# Self-Study: A Two-Helix Minibinder on a Viral HNH Endonuclease

The target is the HNH endonuclease protein from Cheoctovirus; the sequence shown may be one domain of it.

Target sequence: MSLTPHLGPNDPVPTTCLPRGSSVAQRLMFKTALLPNGCWEWRGAKNPKGYGNIRVDSYGPAKSAHRVAYTELVGPIPDGLEIDHLCKNRACINPKHLEPVTRTVNIQRVDQRKARCKSGHEMTPENTRIYITKSGMETRNCRACAREFTRQYRRRKAAR

Starting binder, the first parent sequence: KDKYFNEQLRFFVRMSKKYDLDDEESYKFFHEFSRLFGKAENERDMKKAEPRFEKMIKRYKRRKQ

Predicted starting complex, target first:
């Protein structure tokens, strides 16, 4: 057989179901596109945050596609750990791009990777204030946002 | 195509880690993996394909040194 068991980058997502008894790996790759950048991009159902969902049991609940992929292809994920997407593609299921980490580490890494704040300001060293929360987590604040908040507060206080 | 695919994909992941394939290399070798293992019709063929695939990676890595 000469065909690959996965999608090309531009292939349509199959609407058919695999037979009962198909392996987990078949179910994963059936709706996964391999991209030249190394990502194995899940093209099936996703949650609102962009993480993939897969049904491995025909009548069971959908499970996290990247967690299913890691468990099936690498090994068990230690209790309480989350998966960090090193490639920053939330739909990626390539085990090479997945790392089990604590929730605290995952939150810190997501925040530290952002080049821009929520309002779009560049997070340059000059614009970034770093402090440690009571829980010991390193946090980055945008100085431009803080200045805008103070300016808006002053305007509201002055208005009638 | 089947009852061996899960084992085959695990093998690919192991080889990618063993030889520290980068993203471009992993993409290239996944296609070679698919071609080589797609021709296998039984467990014996698949087990013969494993050393052939690993040899392809080793030859490639020697040339890149």
């Amino acid at each position: 057989m000469s065909l690959t068991p996965h999608l090309g980058p531009n292939d349509p997502v199959p609407t058919t179901c695999l037979p009962r008894g198909s392996s987990v790996a078949q179910r994963l790759m059936f709706k996964t596109a391999l991209l030249p950048n190394g990502c194995w991009e899940w093209r099936g159902a996703k949650n609102p945050k962009g993480y993939g969902n897969i049904r491995v049991d025909s009548y069971g609940p959908a499970k996290s596609a990247h967690r299913v992929a890691y468990t099936e292809l690498v090994g068990p994920i230690p209790d309480g750990l989350e998966i960090d997407h090193l490639c920053k593609n939330r739909a990626c299921i390539n085990p090479k791009h997945l790392e089990p980490v604590t929730r605290t580490v995952n939150i810190q890494r997501v925040d530290q990777r952002k080049a821009r704040c929520k309002s779009g300001h560049e997070m340059t060293p000059e614009n970034t204030r770093i402090y440690i929360t009571k829980s010991g987590m390193e946090t980055r604040n945008c100085r431009a946002c803080a200045r805008e908040f103070t300016r808006q507060y002053r305007r509201r206080k002055a208005a009638r | 195509k089947d009852k061996y695919f899960n084992e085959q994909l695990r093998f690919f992941v192991r080889m990618s880690k063993k030889y520290d394939l980068d993203d471009e290399e992993s993409y290239k070798f996944f296609h070679e993996f698919s071609r080589l293992f797609g021709k296998a019709e039984n467990e014996r063929d698949m087990k013969k394909a494993e050393p052939r695939f690993e040899k392809m990676i080793k030859r490639y890595k020697r040339r890149k040194q």

The structures and the binding outcomes below are all computed from predicted complexes, and none has been measured.

## The later part of helix 2

Problem: Ser34 of the binder lies in the second half of helix 2. How does the mutant with serine 34 to glutamate rank against the parent sequence?

Solution: It ranks far worse, so the parent sequence stays as it is. In the parent, Ser34 rests against the target's Thr4. With Glu34 the model finds no placement of the binder that can be trusted, so there are no new contacts to read. The old contact alone does not explain so large a drop.

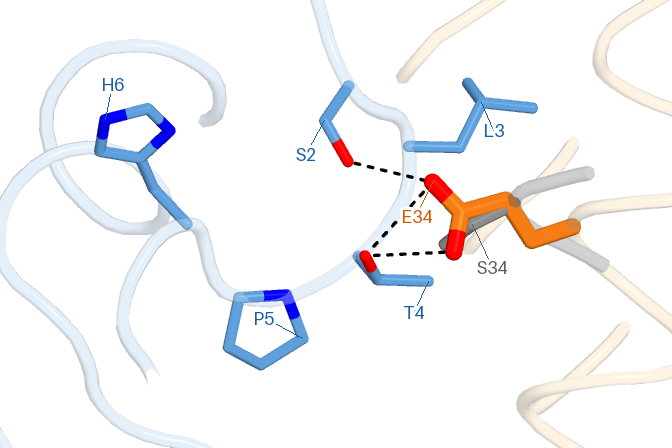
Serine 34 to glutamate, with the old side chain in gray, the new one in orange and target residues Ser2, Leu3, Thr4, Pro5 and His6 in blue. Throughout, dashed lines are the polar contacts of just the one model drawn; some don't hold up in repeat predictions, and the text doesn't count them.

Problem: Further along helix 2, the parent has a lysine at position 39. What follows from lysine 39 to phenylalanine?

Solution: This mutant, too, is predicted to bind far more weakly, and the replacement is dropped. Lys39 makes only a slight contact with the target's Met1, and Phe39 leaves the model without a dependable placement. One possible reason is that a large, greasy ring is a poor exchange for a charged side chain where the target offers little to cover it.

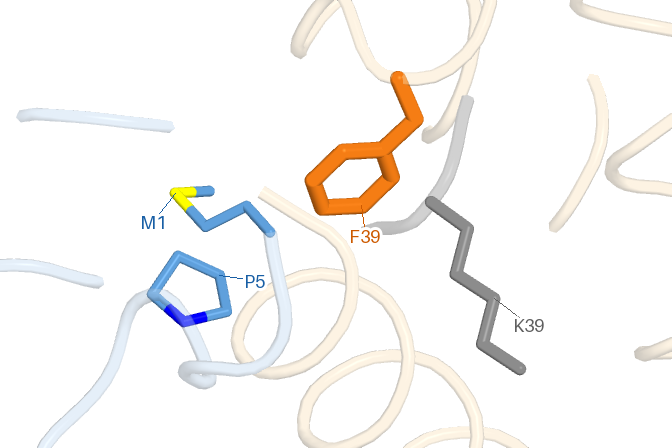
Lysine 39 to phenylalanine, laid onto the earlier design's pose, with target residues Met1 and Pro5.

## The loop between the helices

Problem: Asp22 sits in the binder's loop, just before helix 2. Does aspartate 22 to asparagine change the ranking?

Solution: Hardly at all: the mutant ranks about the same, and the parent sequence is kept. Both Asp22 and Asn22 only graze the target's Lys96. Removing a negative charge near a lysine could be costly, but a contact this slight probably has little to lose.

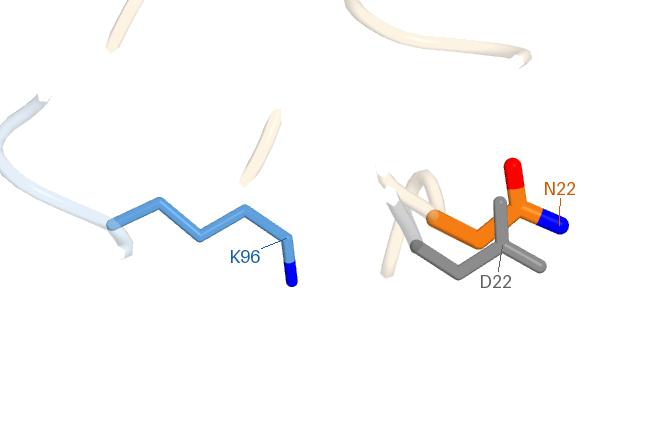
Aspartate 22 to asparagine, near target residue Lys96.

Problem: Suppose the same loop position takes a smaller side chain instead, aspartate 22 to threonine. What is the outcome?

Solution: Again there is no real change in predicted binding, and the parent sequence carries on. Thr22 also meets Lys96 only in passing. Like asparagine, threonine is uncharged, so the negative charge at this position does not seem to matter much.

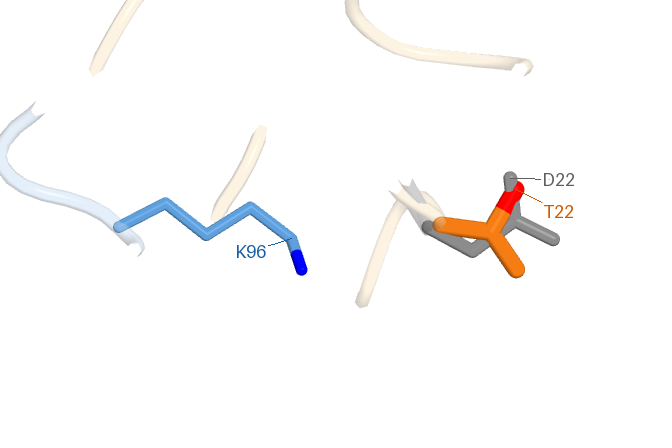
Aspartate 22 to threonine, near target residue Lys96.

## The early part of helix 1

Problem: Asn6 belongs to the first turns of helix 1. How does asparagine 6 to threonine fare?

Solution: The mutant ranks better and becomes the new parent sequence. Asn6 touches the target's Ala25 and Glu72 and hydrogen-bonds to Glu72. Thr6 keeps only the Ala25 contact, while elsewhere the binder's Asp20 gains a salt bridge with the target's Lys96. Threonine's methyl group may suit the small, nonpolar Ala25, but the contacts explain the gain only in part, since a hydrogen bond is given up.

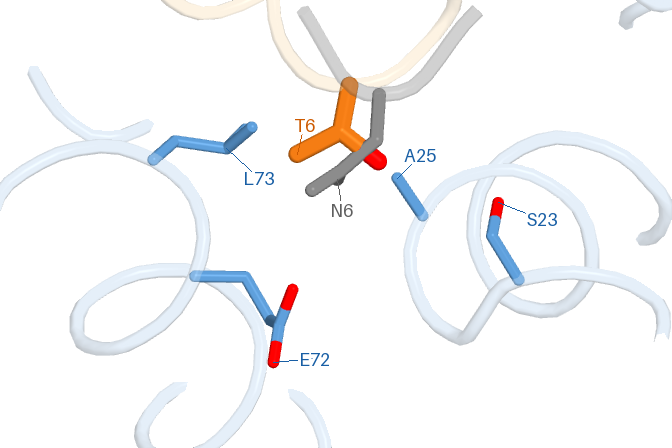
Asparagine 6 to threonine, with target residues Ser23, Ala25, Glu72 and Leu73.

## The length of helix 2

Problem: Phe30 lies mid-helix in the binder's helix 2. With Thr6 now in the parent sequence, what does phenylalanine 30 to tyrosine do?

Solution: It leaves the ranking about where it was, and the parent sequence is retained. Phe30 lies against the target's His6, Leu34 and Trp40, and Tyr30 meets the same three. The likely reason is that tyrosine keeps the aromatic ring and adds only a hydroxyl.

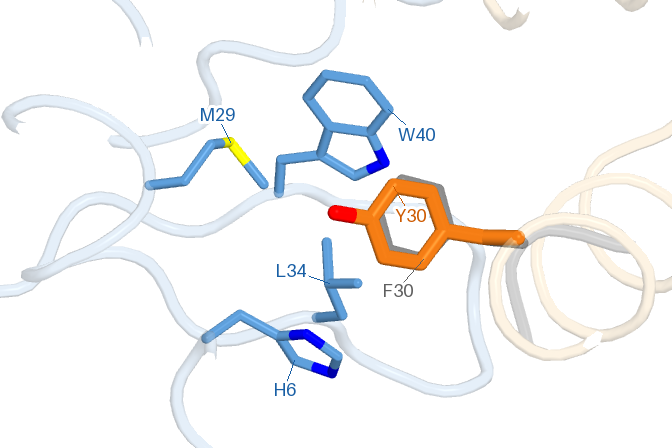
Phenylalanine 30 to tyrosine, with target residues His6, Met29, Leu34 and Trp40.

Problem: Position 39 comes up again, this time losing its side chain altogether: lysine 39 to glycine. Better, worse or neither?

Solution: Neither; the mutant ranks level with its parent, which remains in place. Lys39 has no lasting contact with the target here, and Gly39 has none either. With no contact to lose, trimming the side chain appears to cost little.

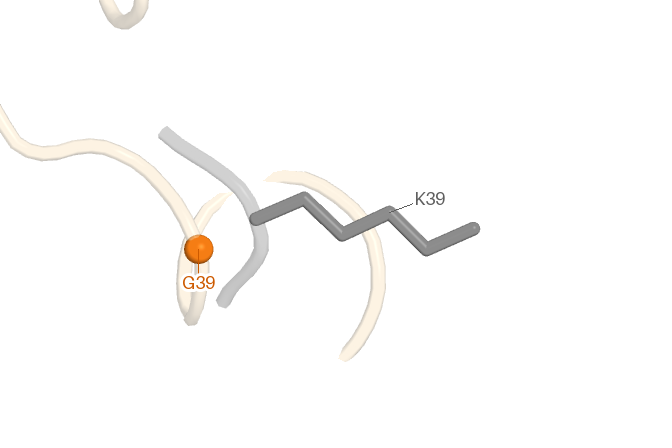
Lysine 39 to glycine, with no target residue close enough to be drawn.

Problem: Asp23 opens helix 2. What happens with aspartate 23 to proline?

Solution: The mutant is predicted to bind far more weakly, and the parent sequence stands. Asp23 touches the target's Asn37 and Gly38 and hydrogen-bonds to His97. Pro23 instead lies against Phe149, Thr150 and Tyr153 of the target, while the binder's His31 picks up Leu34. The new neighbors suggest that the binder is modelled in a different placement. Proline's side chain cannot replace the hydrogen bond to His97, which may be part of the cost.

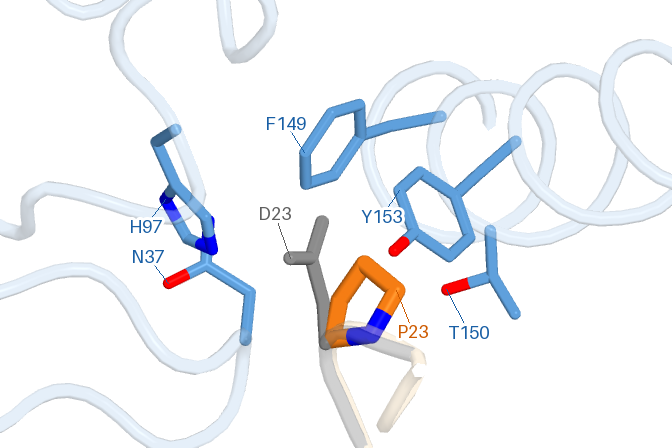
Aspartate 23 to proline, with the old binder laid onto the new pose and target residues Asn37, His97, Phe149, Thr150 and Tyr153.

Problem: One turn further on, Tyr27 faces the target from helix 2. How does the mutant with tyrosine 27 to arginine rank?

Solution: It ranks worse, though not disastrously, and is not carried forward. Tyr27 covers the target's Leu34, Leu35 and Pro36. Arg27 holds on to Leu34 and Pro36 and its side chain hydrogen-bonds to the backbone of Pro36, but it loses Leu35. Elsewhere, the binder's Phe5 loses Thr4. A positive charge set among nonpolar residues may outweigh the new hydrogen bond.

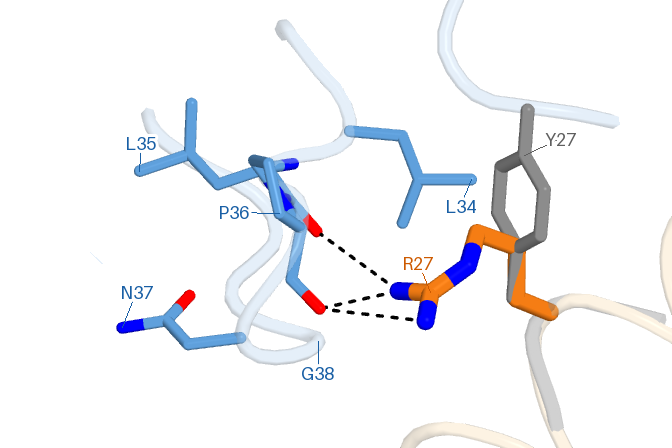
Tyrosine 27 to arginine, with the old binder laid onto the new pose and target residues Leu34, Leu35, Pro36, Asn37 and Gly38.

Problem: Ser26 is Tyr27's neighbor in helix 2. What does serine 26 to glutamine bring?

Solution: This mutant is predicted to bind more tightly, and it becomes the parent sequence, now carrying Thr6 and Gln26. Ser26 has no lasting contact with the target, whereas Gln26 hydrogen-bonds to the target's Asn94 and lies against Lys96. Other contacts shift as well: the binder's Arg10 gains a salt bridge with Glu72 and Asp23 gains one with Lys96, while Asp20 loses its own with Lys96 and Asp23 leaves Asn37. A longer polar side chain probably helps by reaching a polar target residue that serine does not.

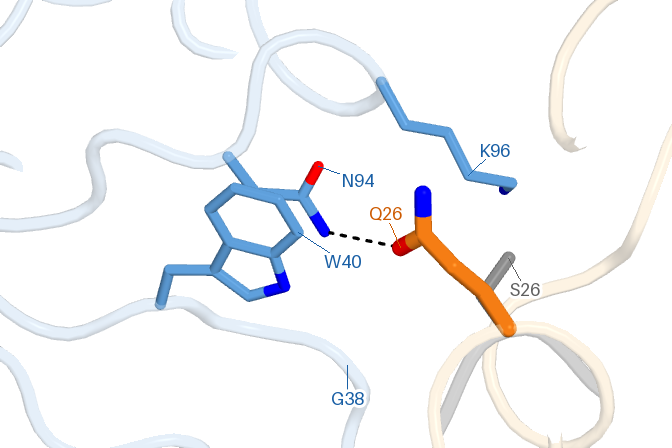
Serine 26 to glutamine, with target residues Gly38, Trp40, Asn94 and Lys96.

Problem: Serine 34 to glutamate returns, now in the parent sequence with Thr6 and Gln26. Is its outcome the same as in the starting binder?

Solution: No. This time the mutant ranks about the same as its parent, which is still kept. Ser34 hydrogen-bonds to the target's Thr4, and Glu34 hydrogen-bonds to His6 instead, so one polar contact takes the place of another. The effect of this replacement evidently depends on the rest of the sequence, but the contacts do not show why.

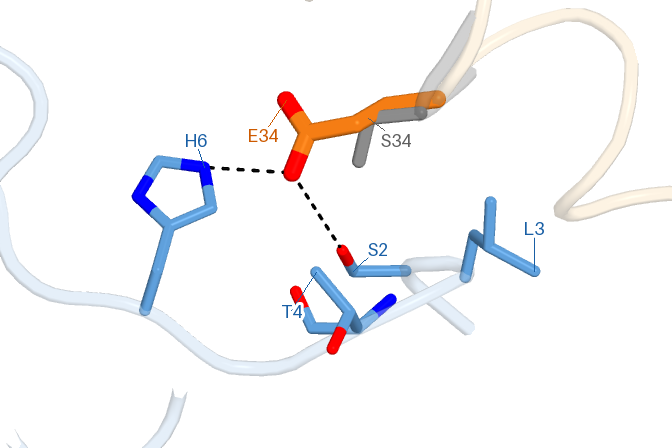
Serine 34 to glutamate in the later parent sequence, with target residues Ser2, Leu3, Thr4 and His6.

Problem: At position 39 of helix 2, what does lysine 39 to leucine do?

Solution: The mutant ranks far worse, and the parent sequence is unchanged. Lys39 has no lasting target contact, and with Leu39 the model again gives no placement worth trusting. Phenylalanine fares just as badly here while glycine is neutral, which hints that a bulky nonpolar side chain is the trouble, rather than the loss of lysine.

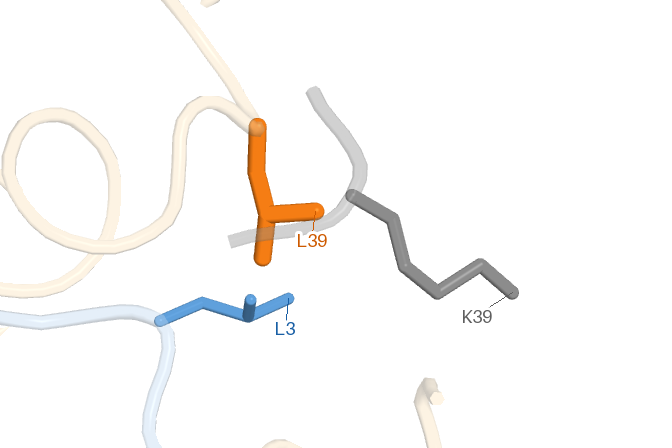
Lysine 39 to leucine, laid onto the earlier design's pose, with target residue Leu3.

## Helix 1 toward its two ends

Problem: Asp2 stands at the very start of helix 1. What is the effect of aspartate 2 to glycine?

Solution: There is little to see: predicted binding is about the same, and the parent sequence is kept. Asp2 rests against the target's Gln26, while Gly2 comes only lightly near Ser23 and Gln26. This single contact at the helix's end seems to contribute little.

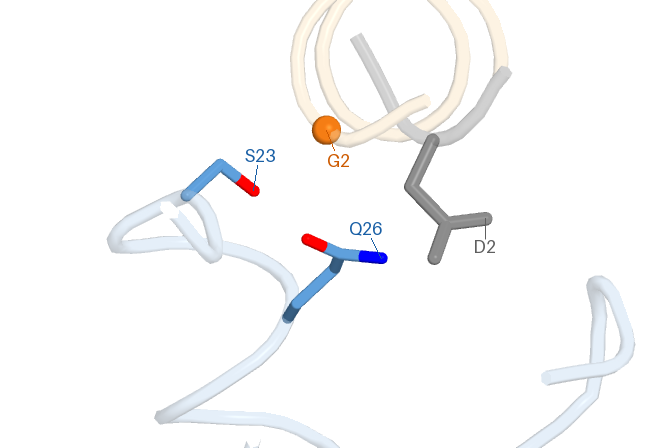
Aspartate 2 to glycine, with the old binder laid onto the new pose and target residues Ser23 and Gln26.

Problem: Lys17 is near the other end of helix 1. Does lysine 17 to phenylalanine alter the ranking?

Solution: Not noticeably, so the parent sequence stays. Lys17 has no lasting contact, whereas Phe17 lies against the target's Pro95 and Lys96. Around it, the binder's Ser16 also meets Lys96, Asp20 forms a salt bridge with Lys96, and Asp23 touches Asn37. Yet Asp23 loses its salt bridge with Lys96 and its contact with His97, and Tyr27 loses Leu34. The gains and losses may roughly cancel.

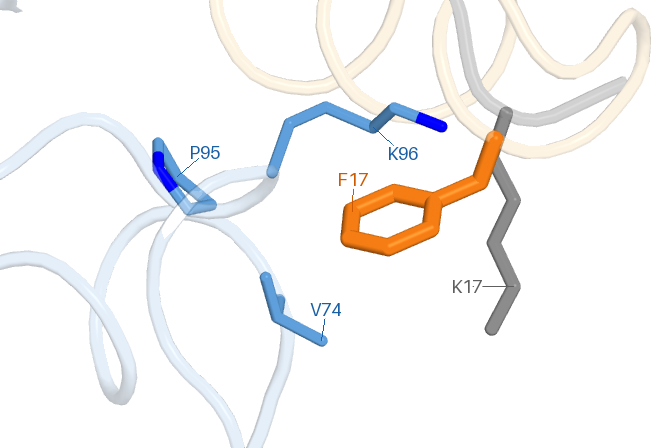
Lysine 17 to phenylalanine, with target residues Val74, Pro95 and Lys96.

Problem: Back near the start of helix 1, how does lysine 3 to arginine rank?

Solution: It ranks on a par with the parent sequence, which goes forward unchanged. Neither Lys3 nor Arg3 has a lasting contact with the target. Both are positively charged, so little about the binder's surface changes.

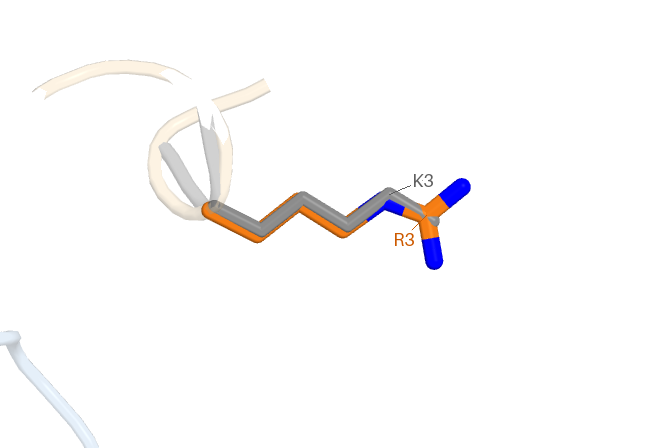
Lysine 3 to arginine, with no target residue close enough to be drawn.

## The target-facing side of helix 2

Problem: Tyr27 is tested with a polar but uncharged side chain, tyrosine 27 to glutamine. What is the result?

Solution: The ranking barely moves, and the parent sequence keeps its tyrosine. Tyr27 covers the target's Leu34, Leu35 and Pro36. Gln27 keeps only Pro36, adding a side-chain hydrogen bond to that residue's backbone, and the binder's Asp23 loses its contact with His97. Since arginine ranks worse here and glutamine does not, the positive charge may do more harm than the loss of the ring.

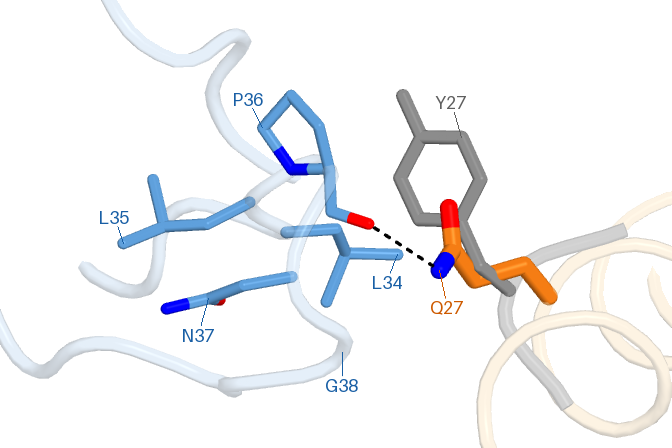
Tyrosine 27 to glutamine, with target residues Leu34, Leu35, Pro36, Asn37 and Gly38.

Problem: How does phenylalanine 30 to tyrosine do in the parent sequence that has Gln26?

Solution: As before, it ranks about the same, and Phe30 remains. Phe30 meets the target's His6, Met29, Leu34 and Trp40; Tyr30 keeps all but Trp40. The binder's Ser34 gains hydrogen bonds to the backbone of Leu3, from both its side chain and its own backbone, while Phe5 loses Pro5. The aromatic ring, present in both versions, probably does most of the work.

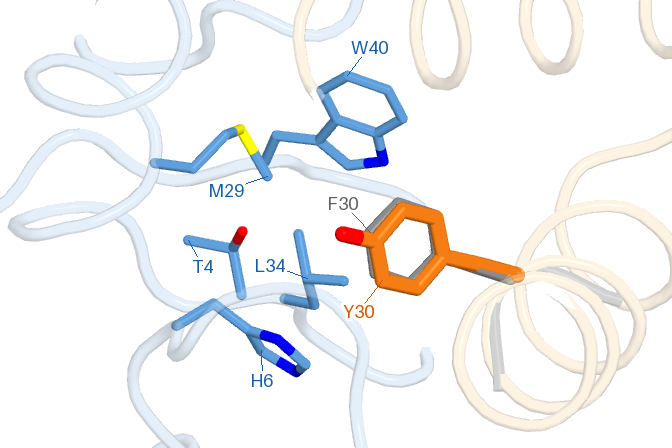
Phenylalanine 30 to tyrosine in the later parent sequence, with target residues Thr4, His6, Met29, Leu34 and Trp40.

## The middle of helix 1

Problem: Leu9 occupies the middle of helix 1. What does leucine 9 to lysine do?

Solution: The mutant is predicted to bind far more weakly, and the parent sequence stands. Leu9 sits against the target's Met29 and Leu73, while Lys9 has only faint contact with Leu3 and Leu73. The binder's Phe5 also loses Pro5, and Arg10 loses its salt bridge with Glu72. A charged side chain is likely a poor match for this nonpolar surface.

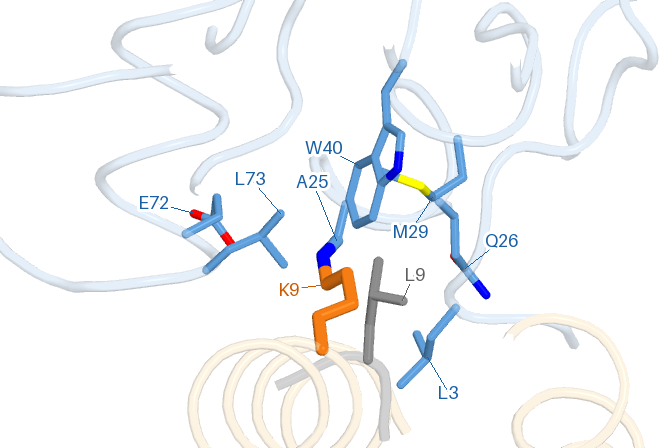
Leucine 9 to lysine, with target residues Leu3, Ala25, Gln26, Met29, Trp40, Glu72 and Leu73.

## What this target wants from a binder

The best sequence overall is the starting binder with asparagine 6 to threonine and serine 26 to glutamine. It ranks better than the start.

Final binder: KDKYFTEQLRFFVRMSKKYDLDDEEQYKFFHEFSRLFGKAENERDMKKAEPRFEKMIKRYKRRKQ

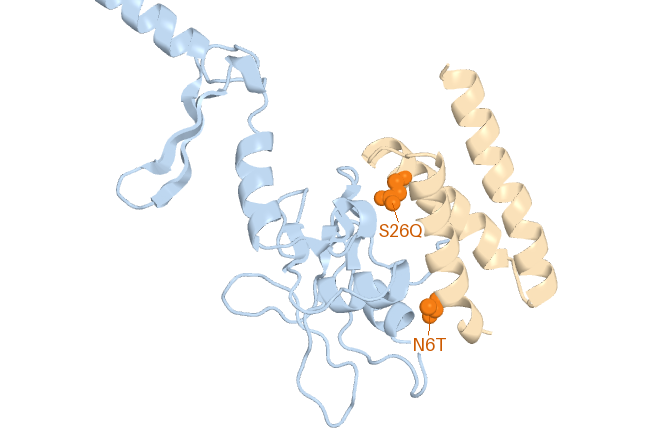
The whole final complex, with the target in pale blue, the binder in pale orange and the side chains that differ from the start as orange spheres.

The predictions favor a nonpolar face on helix 1. Leu9 should stay nonpolar against Met29 and Leu73, since lysine there ranks far worse. Phe5, Phe12 and Val13 make similar modelled contacts, with the target's Met29, Trp40 and Leu73 among their partners, but they are never varied, so their importance is inferred. On helix 2, position 30 wants an aromatic ring: phenylalanine and tyrosine do equally well. Position 27 accepts tyrosine or glutamine but not arginine.

Around this face, polar partners matter. Gln26 reaches Asn94 and Lys96, and is favored over serine. Asp23 pairs with Lys96 and His97, and proline is a poor substitute. Arg10 pairs with Glu72, though it too is never varied. At position 6, threonine is favored over asparagine, for reasons the contacts only partly show.

Bulky nonpolar side chains at position 39 are best avoided, whereas lysine and glycine are both accepted. Glutamate at position 34 needs care, because its outcome changes with the surrounding sequence. The replacements tried at positions 2, 3, 17 and 22 make little difference, so the predictions give no reason to prefer them.